Designing a minibinder against an actinomycete deaminase

The target was a CMP/dCMP-type deaminase domain-containing protein from Actinomycetes. The site lay along a helix near the start of its chain, together with neighbouring loops and strands.

Target sequence: MTGVDLDALIDACRTALLASRHEHVQVAAAASTCSGGIYTGLQVRSVTCGHCSTCAEPVAIGAALGAGADDFDACVALRLGGTAEILSPCGACREVLRDHGFRRVIVAATDSGLITATPDELLPWS

Starting binder, 63 residues: SRERRRILEAFERIYAVAKAGDDERAFRMLREFLRTVEDPGLRELVRDQGRSMKRRAAARRAQ

Computed backbone of the complex, before any changes:
Amino acid sequence: MTGVDLDALIDACRTALLASRHEHVQVAAAASTCSGGIYTGLQVRSVTCGHCSTCAEPVAIGAALGAGADDFDACVALRLGGTAEILSPCGACREVLRDHGFRRVIVAATDSGLITATPDELLPWS
Amino acid sequence: SRERRRILEAFERIYAVAKAGDDERAFRMLREFLRTVEDPGLRELVRDQGRSMKRRAAARRAQ
Repeated sequence: MTGVDLDALIDACRTALLASRHEHVQVAAAASTCSGGIYTGLQVRSVTCGHCSTCAEPVAIGAALGAGADDFDACVALRLGGTAEILSPCGACREVLRDHGFRRVIVAATDSGLITATPDELLPWS
Repeated sequence: SRERRRILEAFERIYAVAKAGDDERAFRMLREFLRTVEDPGLRELVRDQGRSMKRRAAARRAQ
């Protein structure tokens, strides 16, 4: 398996989040491909309609698709403020990640390493 | 926004030192920079960068 180093993916995501000019943006995501691409996206927030806001993960996927890339490998989302930087995807994003064939989702970082899960592991049985 | 840019610029300088192979200096620079960051959320982001740098440095030594 080739693909992008997971720490490089987190670094790209962190850079995108810090480079944001919009004060409402608190979440960024990054998606890597098996061919070595990295695509980032920022959450899209609506200040007047919370339901109109868009998570960062679909935005990063859309950026990759727009560039003609679809050999997805890994995804991470990062949040500024409050608690742990790495943010697990919401239920809707878990479905999107599975539908696009992501092999790994970074869900936490520890002193000894990164913790990953597949989208299926994040989606509970019904 | 000004604080986010300040952090980004610091990371660029620190990362350049680490890429040049001087991991000890890069870690020292990051630790010193962290002391200047007051916002708790941004402090955690800087700490996470440090952990990421440690993992990458350890991976290089294991080779």

All structures and outcomes were computed, with each mutation's effect inferred from the predicted interface rather than measured. Each variant was compared with the parent sequence, the best design up to that point, and mutated positions always belong to the binder. The starting design had no reliably predicted placement on the target.

1. Leu45 to Ile left computed binding essentially unchanged. This swap in the binder's third helix kept the side chain's size and hydrophobicity. Neither version docked convincingly, and the parent sequence stayed.

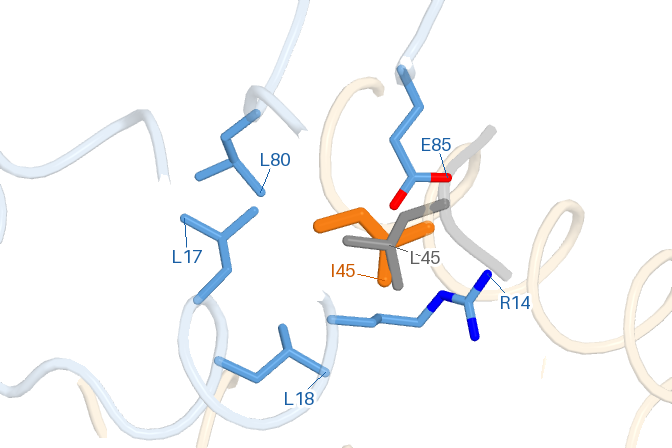
Leu45 to Ile with target Arg14, Leu18 and Leu80, showing the old side chain in gray, the new one in orange and target residues in blue. The close-ups each come from a single predicted structure, whose polar contacts are dashed; the text counts only contacts that most of the models share.

2. Leu8 to Met, Leu42 to Ile and Asp48 to Glu were together predicted to impair binding. All three were conservative, and without a reliable pose there were no contacts to explain the decline.

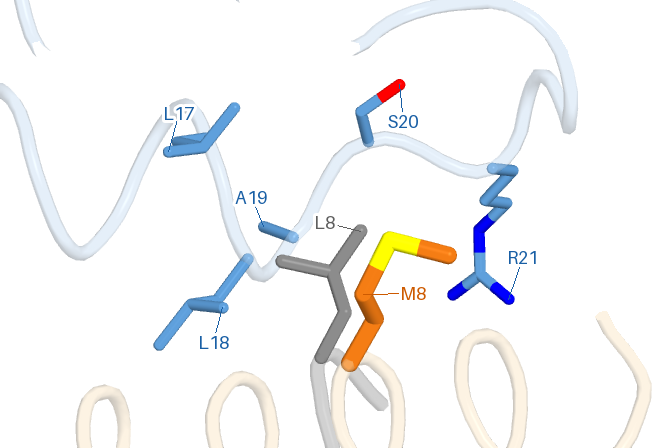
Leu8 to Met with target Leu17, Leu18 and Ala19.

3. Arg51 to Tyr was expected to hurt binding. It traded a positive charge for an aromatic ring, but the binder's placement remained uncertain, and so did the cause.

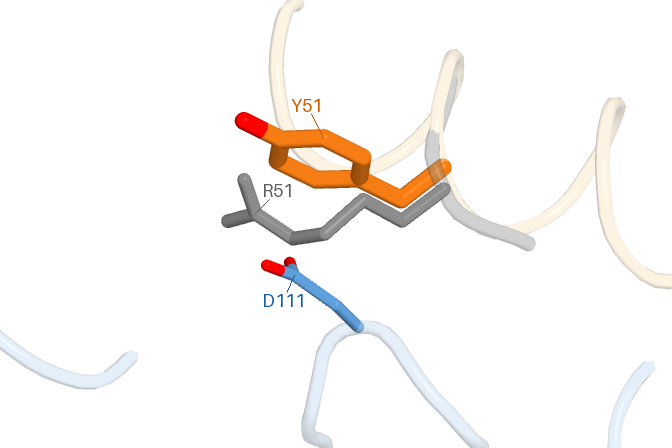
Arg51 to Tyr with target Asp111.

4. With Leu45 to Ile, Asp48 to Glu and Arg56 to Gln, computed binding went up, and this became the parent sequence. A credible pose emerged, with Ile45 nestled against target Arg14, Leu18, Leu80 and Glu85, a partly hydrophobic patch. Glu48 lay against target Glu85 despite their like charges, while Gln56 touched target Asp7 and hydrogen-bonded to Asp11. Ile45 alone had made no difference, so at least one other mutation was apparently needed.

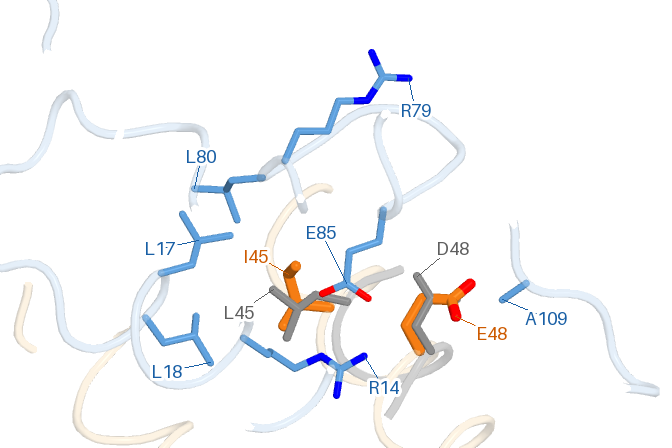
Leu45 to Ile and Asp48 to Glu with target Arg14, Leu18, Leu80 and Glu85.

5. Phe11 to Leu, Tyr15 to Arg and Arg47 to Lys were predicted to impair binding, and the pose became uncertain. Only Phe11 had made a steady contact, against target Leu18. Shrinking it may have loosened that packing, but the three effects could not be separated.

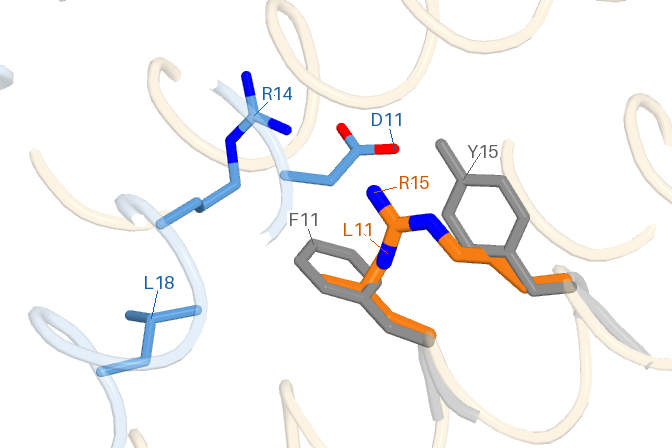
Phe11 to Leu and Tyr15 to Arg with target Asp11, Arg14 and Leu18.

6. Leu8 to Arg sent computed binding sharply down. Leu8, in the binder's first helix, had rested on target Thr15, Leu18 and Ala19, and the variant no longer docked reliably. In this parent sequence, a long charged side chain seemed hard to accommodate there.

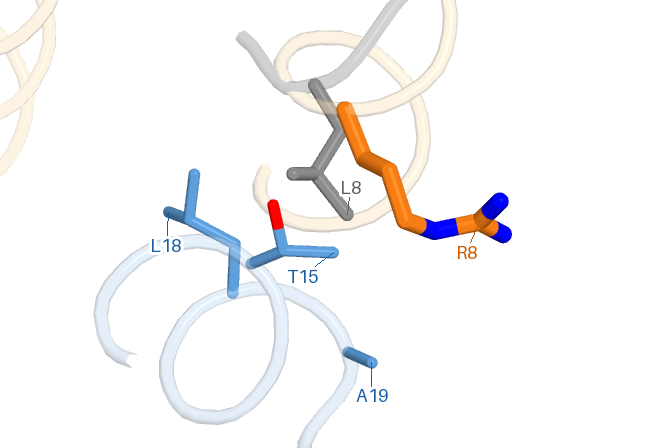
Leu8 to Arg with target Thr15, Leu18 and Ala19.

7. Arg4 to Phe was expected to hurt binding badly. Arg4 had touched target Leu18 and hydrogen-bonded to the backbone of target Leu17, Glu23 and Val25. A phenyl ring cannot donate such bonds, which probably explains why no dependable pose remained.

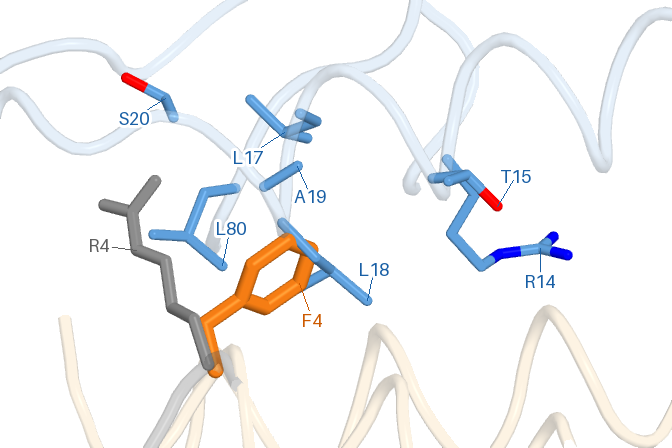
Arg4 to Phe with target Leu17, Leu18 and Ser20.

8. Tyr15 to Arg was predicted to improve binding and was carried forward. Tyr15 had made no steady contact, and Arg15 merely sat near the like-charged target Arg14. Elsewhere, Arg4 gained contact with target Leu80, while Leu8 lost contact with target Leu18 and Ser52 lost its hydrogen bond to target Asp11. These shifts did not clearly explain the gain.

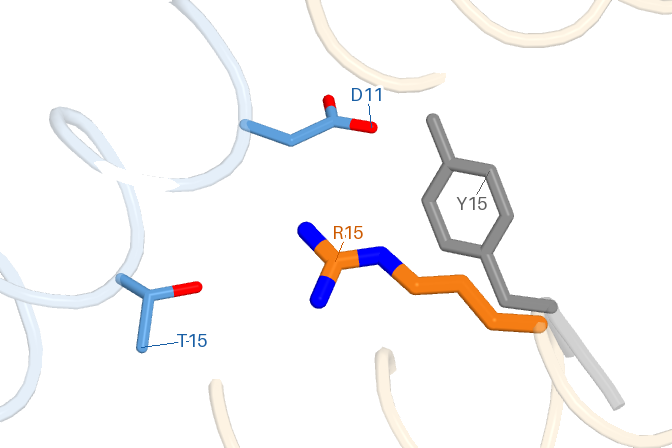
Tyr15 to Arg with target Asp11 and Thr15.

9. Computed binding went down with Ile7 to Met, Ile45 to Trp and Gln49 to Glu. Met7 still met target Leu18, and Trp45 added contacts with target Leu17 and Arg79, including a hydrogen bond to the latter's backbone. Glu49 turned a hydrogen bond with target Arg14 into a salt bridge, but also brought negative charge near target Asp11. That repulsion, or tryptophan's bulk, may have outweighed the additions.

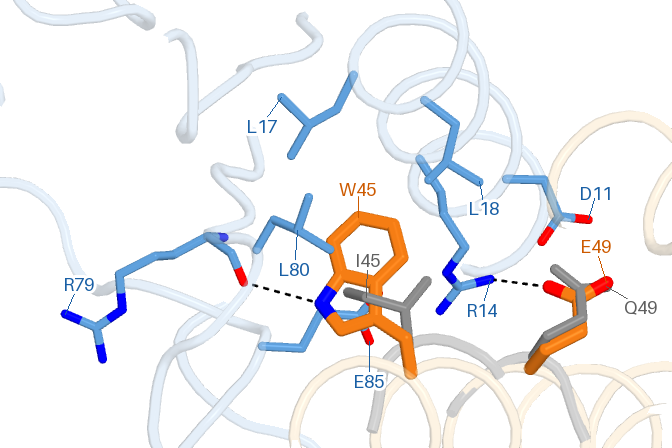
Ile45 to Trp and Gln49 to Glu with target Asp11, Arg14, Leu17 and Arg79.

10. Arg4 to Lys, Gly41 to Asn and Leu42 to Val were predicted to impair binding severely, leaving the placement unresolved. Lysine kept the charge but lacked arginine's broad guanidinium group, which can bridge several backbone oxygens. Leu42 had also leaned on target Leu80 and Gly41 had grazed target Gly81, so any of the three could have contributed.

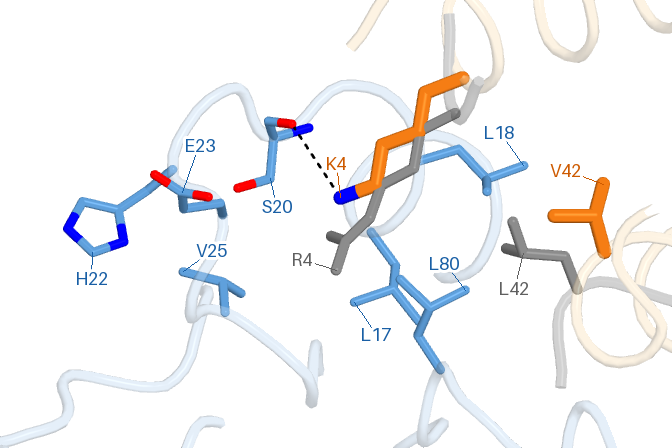
Arg4 to Lys and Leu42 to Val with target Leu17, Glu23, Val25 and Leu80.

11. Ile7 to Leu, Phe11 to Val and Ser52 to Gln were expected to hurt binding greatly. Ile7 and Phe11 had both pressed on target Leu18, and Ser52 had hydrogen-bonded to target Asp7. Disturbing both regions at once may have been what cost the binder its defined pose.

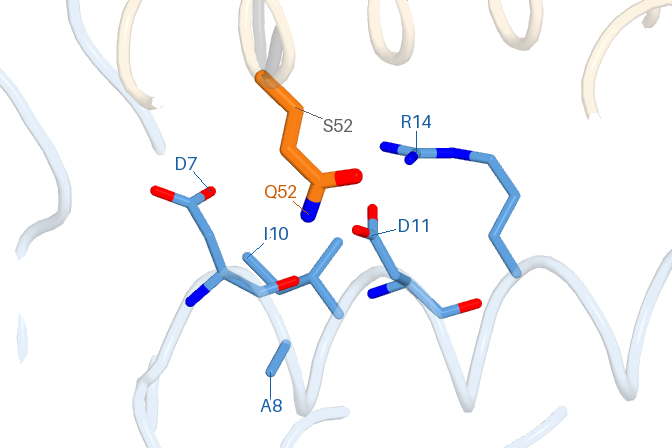
Ser52 to Gln with target Asp7, Asp11 and Arg14.

12. After Leu8 to Lys, Ser52 to Ala and Arg55 to Tyr, computed binding went far down and docking became unreliable. Leu8 had covered target Thr15 and Ala19. Ala52 could not keep serine's hydrogen bond to target Asp7, nor Tyr55 the salt bridge to the same residue, a plausible double cost.

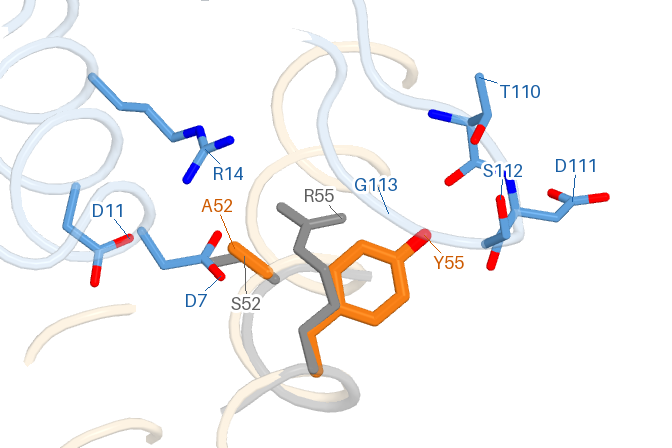
Arg55 to Tyr and Ser52 to Ala with target Asp7, Asp11 and Gly113.

13. Leu8 to Arg, Phe11 to Leu and Gly41 to Ala were predicted to improve binding greatly, giving a new parent sequence. Arg8 lay across target Thr15, Leu18 and Ala19, presumably using its hydrocarbon stem. Leu11 only brushed target Arg14 and Leu18, whereas Ala41 now rested on target Leu80. Gln49 gained a hydrogen bond to target Asp11, and Ser52 switched from target Asp7 to Arg14. Arg15 moved away from target Arg14, and Arg4 lost contact with target Leu80. Arg8 had been damaging in variant 6, so its effect evidently depended on the surrounding sequence.

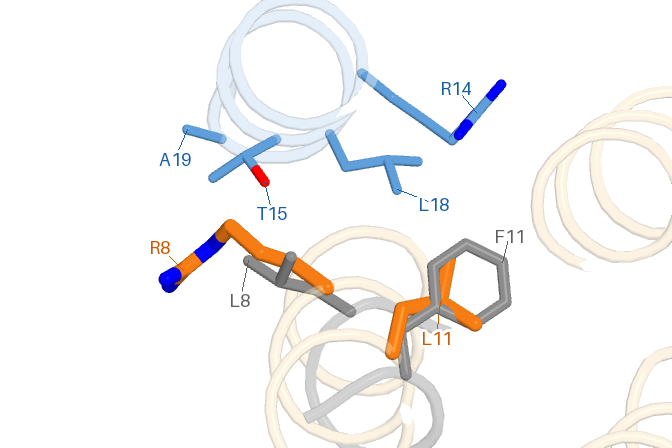
Leu8 to Arg and Phe11 to Leu with target Arg14, Thr15, Leu18 and Ala19.

14. Ser1 to Asp, Arg4 to Lys and Gln49 to Met drove computed binding steeply down, with no trustworthy pose. Ser1 had hydrogen-bonded to target Glu23 and the backbone of target Ser20, and aspartate could repel that glutamate. Lys4 again put the backbone bonds at risk, while Met49 could not replace glutamine's hydrogen bonds to target Asp11 and Arg14.

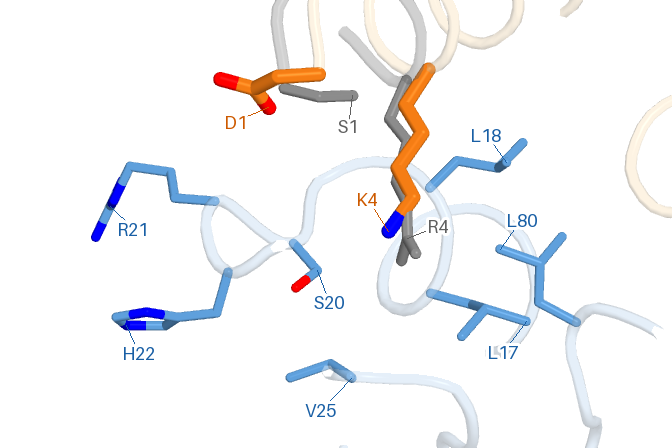
Arg4 to Lys and Ser1 to Asp with target Leu17, Ser20 and Val25.

15. Arg8 to Met, Arg15 to Lys and Ser52 to Arg were expected to hurt binding substantially, and the placement grew doubtful. Arg8 had covered target Thr15, Leu18 and Ala19, and Arg15 had touched target Asp11 and hydrogen-bonded to target Thr15. Arg52 put a bulky positive group where serine had bonded to target Arg14, one possible source of trouble.

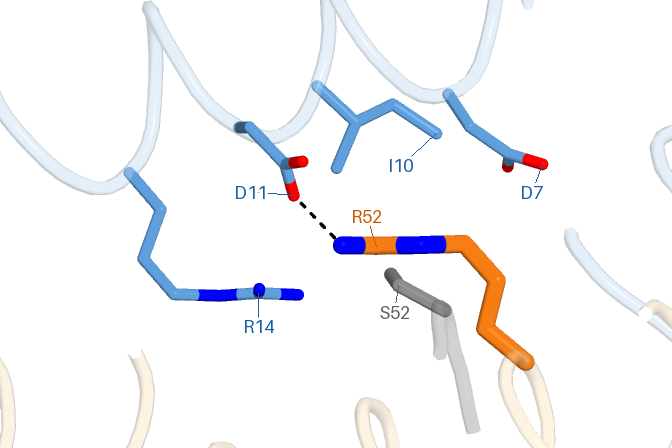
Ser52 to Arg with target Asp7, Asp11 and Arg14.

16. Arg5 to Asn, Ile7 to Val and Arg47 to Lys made little difference to computed binding, and the parent sequence was kept. Position 5 only skimmed target Leu18 with either residue, and position 47 had no steady partner. Val7 made lighter contact with target Leu18, and Arg4 lost its bond to the backbone of target Glu23, small losses that seemed tolerable.

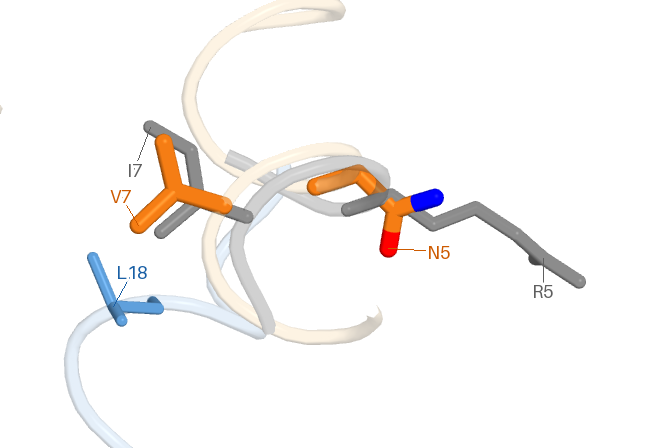
Arg5 to Asn and Ile7 to Val with target Leu18.

17. Arg4 to Pro, Gln49 to Met and Arg55 to Met were predicted to impair binding heavily, and no clear pose survived. Proline could not supply Arg4's backbone bonds and might distort the helix. The methionines removed the polar groups that had linked Gln49 to target Asp11 and Arg14, and Arg55 to target Asp7.

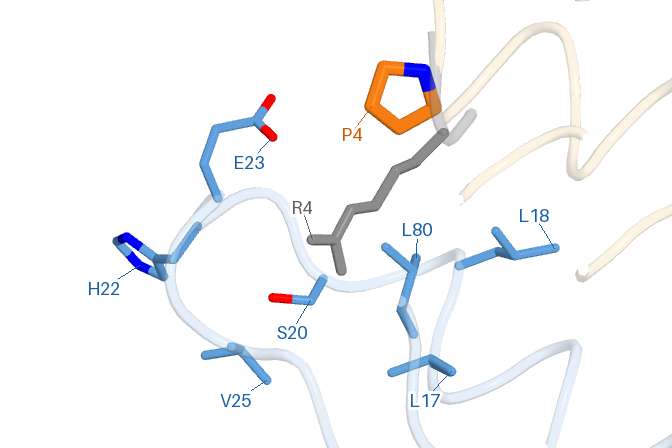
Arg4 to Pro with target Leu17, Glu23 and Val25.

18. Leu11 to Phe sent computed binding far down and left the docking uncertain. This single reversal showed that leucine mattered in this parent sequence, although it had scarcely touched target Arg14 and Leu18. Phenylalanine had fitted earlier designs, so its ring may have become too bulky alongside Arg8 or Ala41.

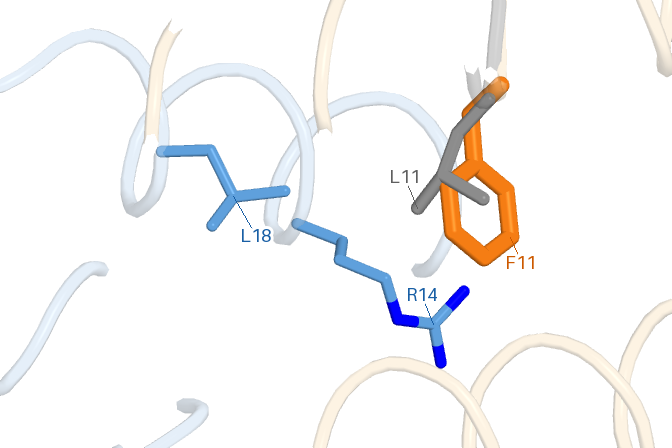
Leu11 to Phe with target Arg14 and Leu18.

The best design overall was variant 13, with a confidently modelled interface and far better predicted binding than the start. It carried Ile45, Glu48 and Gln56 from variant 4, Arg15 from variant 8, and its own Arg8, Leu11 and Ala41.

Final sequence: SRERRRIREALERIRAVAKAGDDERAFRMLREFLRTVEDPALREIVREQGRSMKRQAAARRAQ

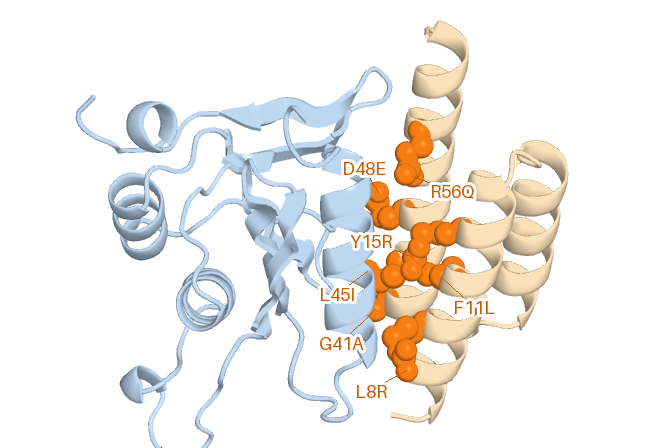
The final complex, with the target in pale blue, the binder in pale orange and side chains that differ from the start as orange spheres.

For this target, the predictions favored a hydrophobic centre flanked by polar anchors. In the centre, binder Ile7, Ile45 and Arg8 gathered around target Leu18, while Ala41, Leu42 and Ile45 covered target Leu80. Arg8 was favored in company with Leu11 and Ala41, and arginine was preferred to tyrosine at position 15.

On one flank, the models favored arginine at binder position 4 to grip the target backbone, with Ser1 bonding nearby. On the other, they favored neutral hydrogen-bonding side chains, Gln49, Ser52 and Gln56, facing target Asp11 and Arg14, plus positive Arg55 against target Asp7. Support for this second group came only from combined mutations.

The predictions argued against replacing Arg4, restoring an aromatic ring at position 11 in the final design, or stripping the polar groups facing the target's aspartates. Extra bulk at position 45 and charge at position 49 looked doubtful too, whereas binder positions 5 and 47 appeared to leave room for change.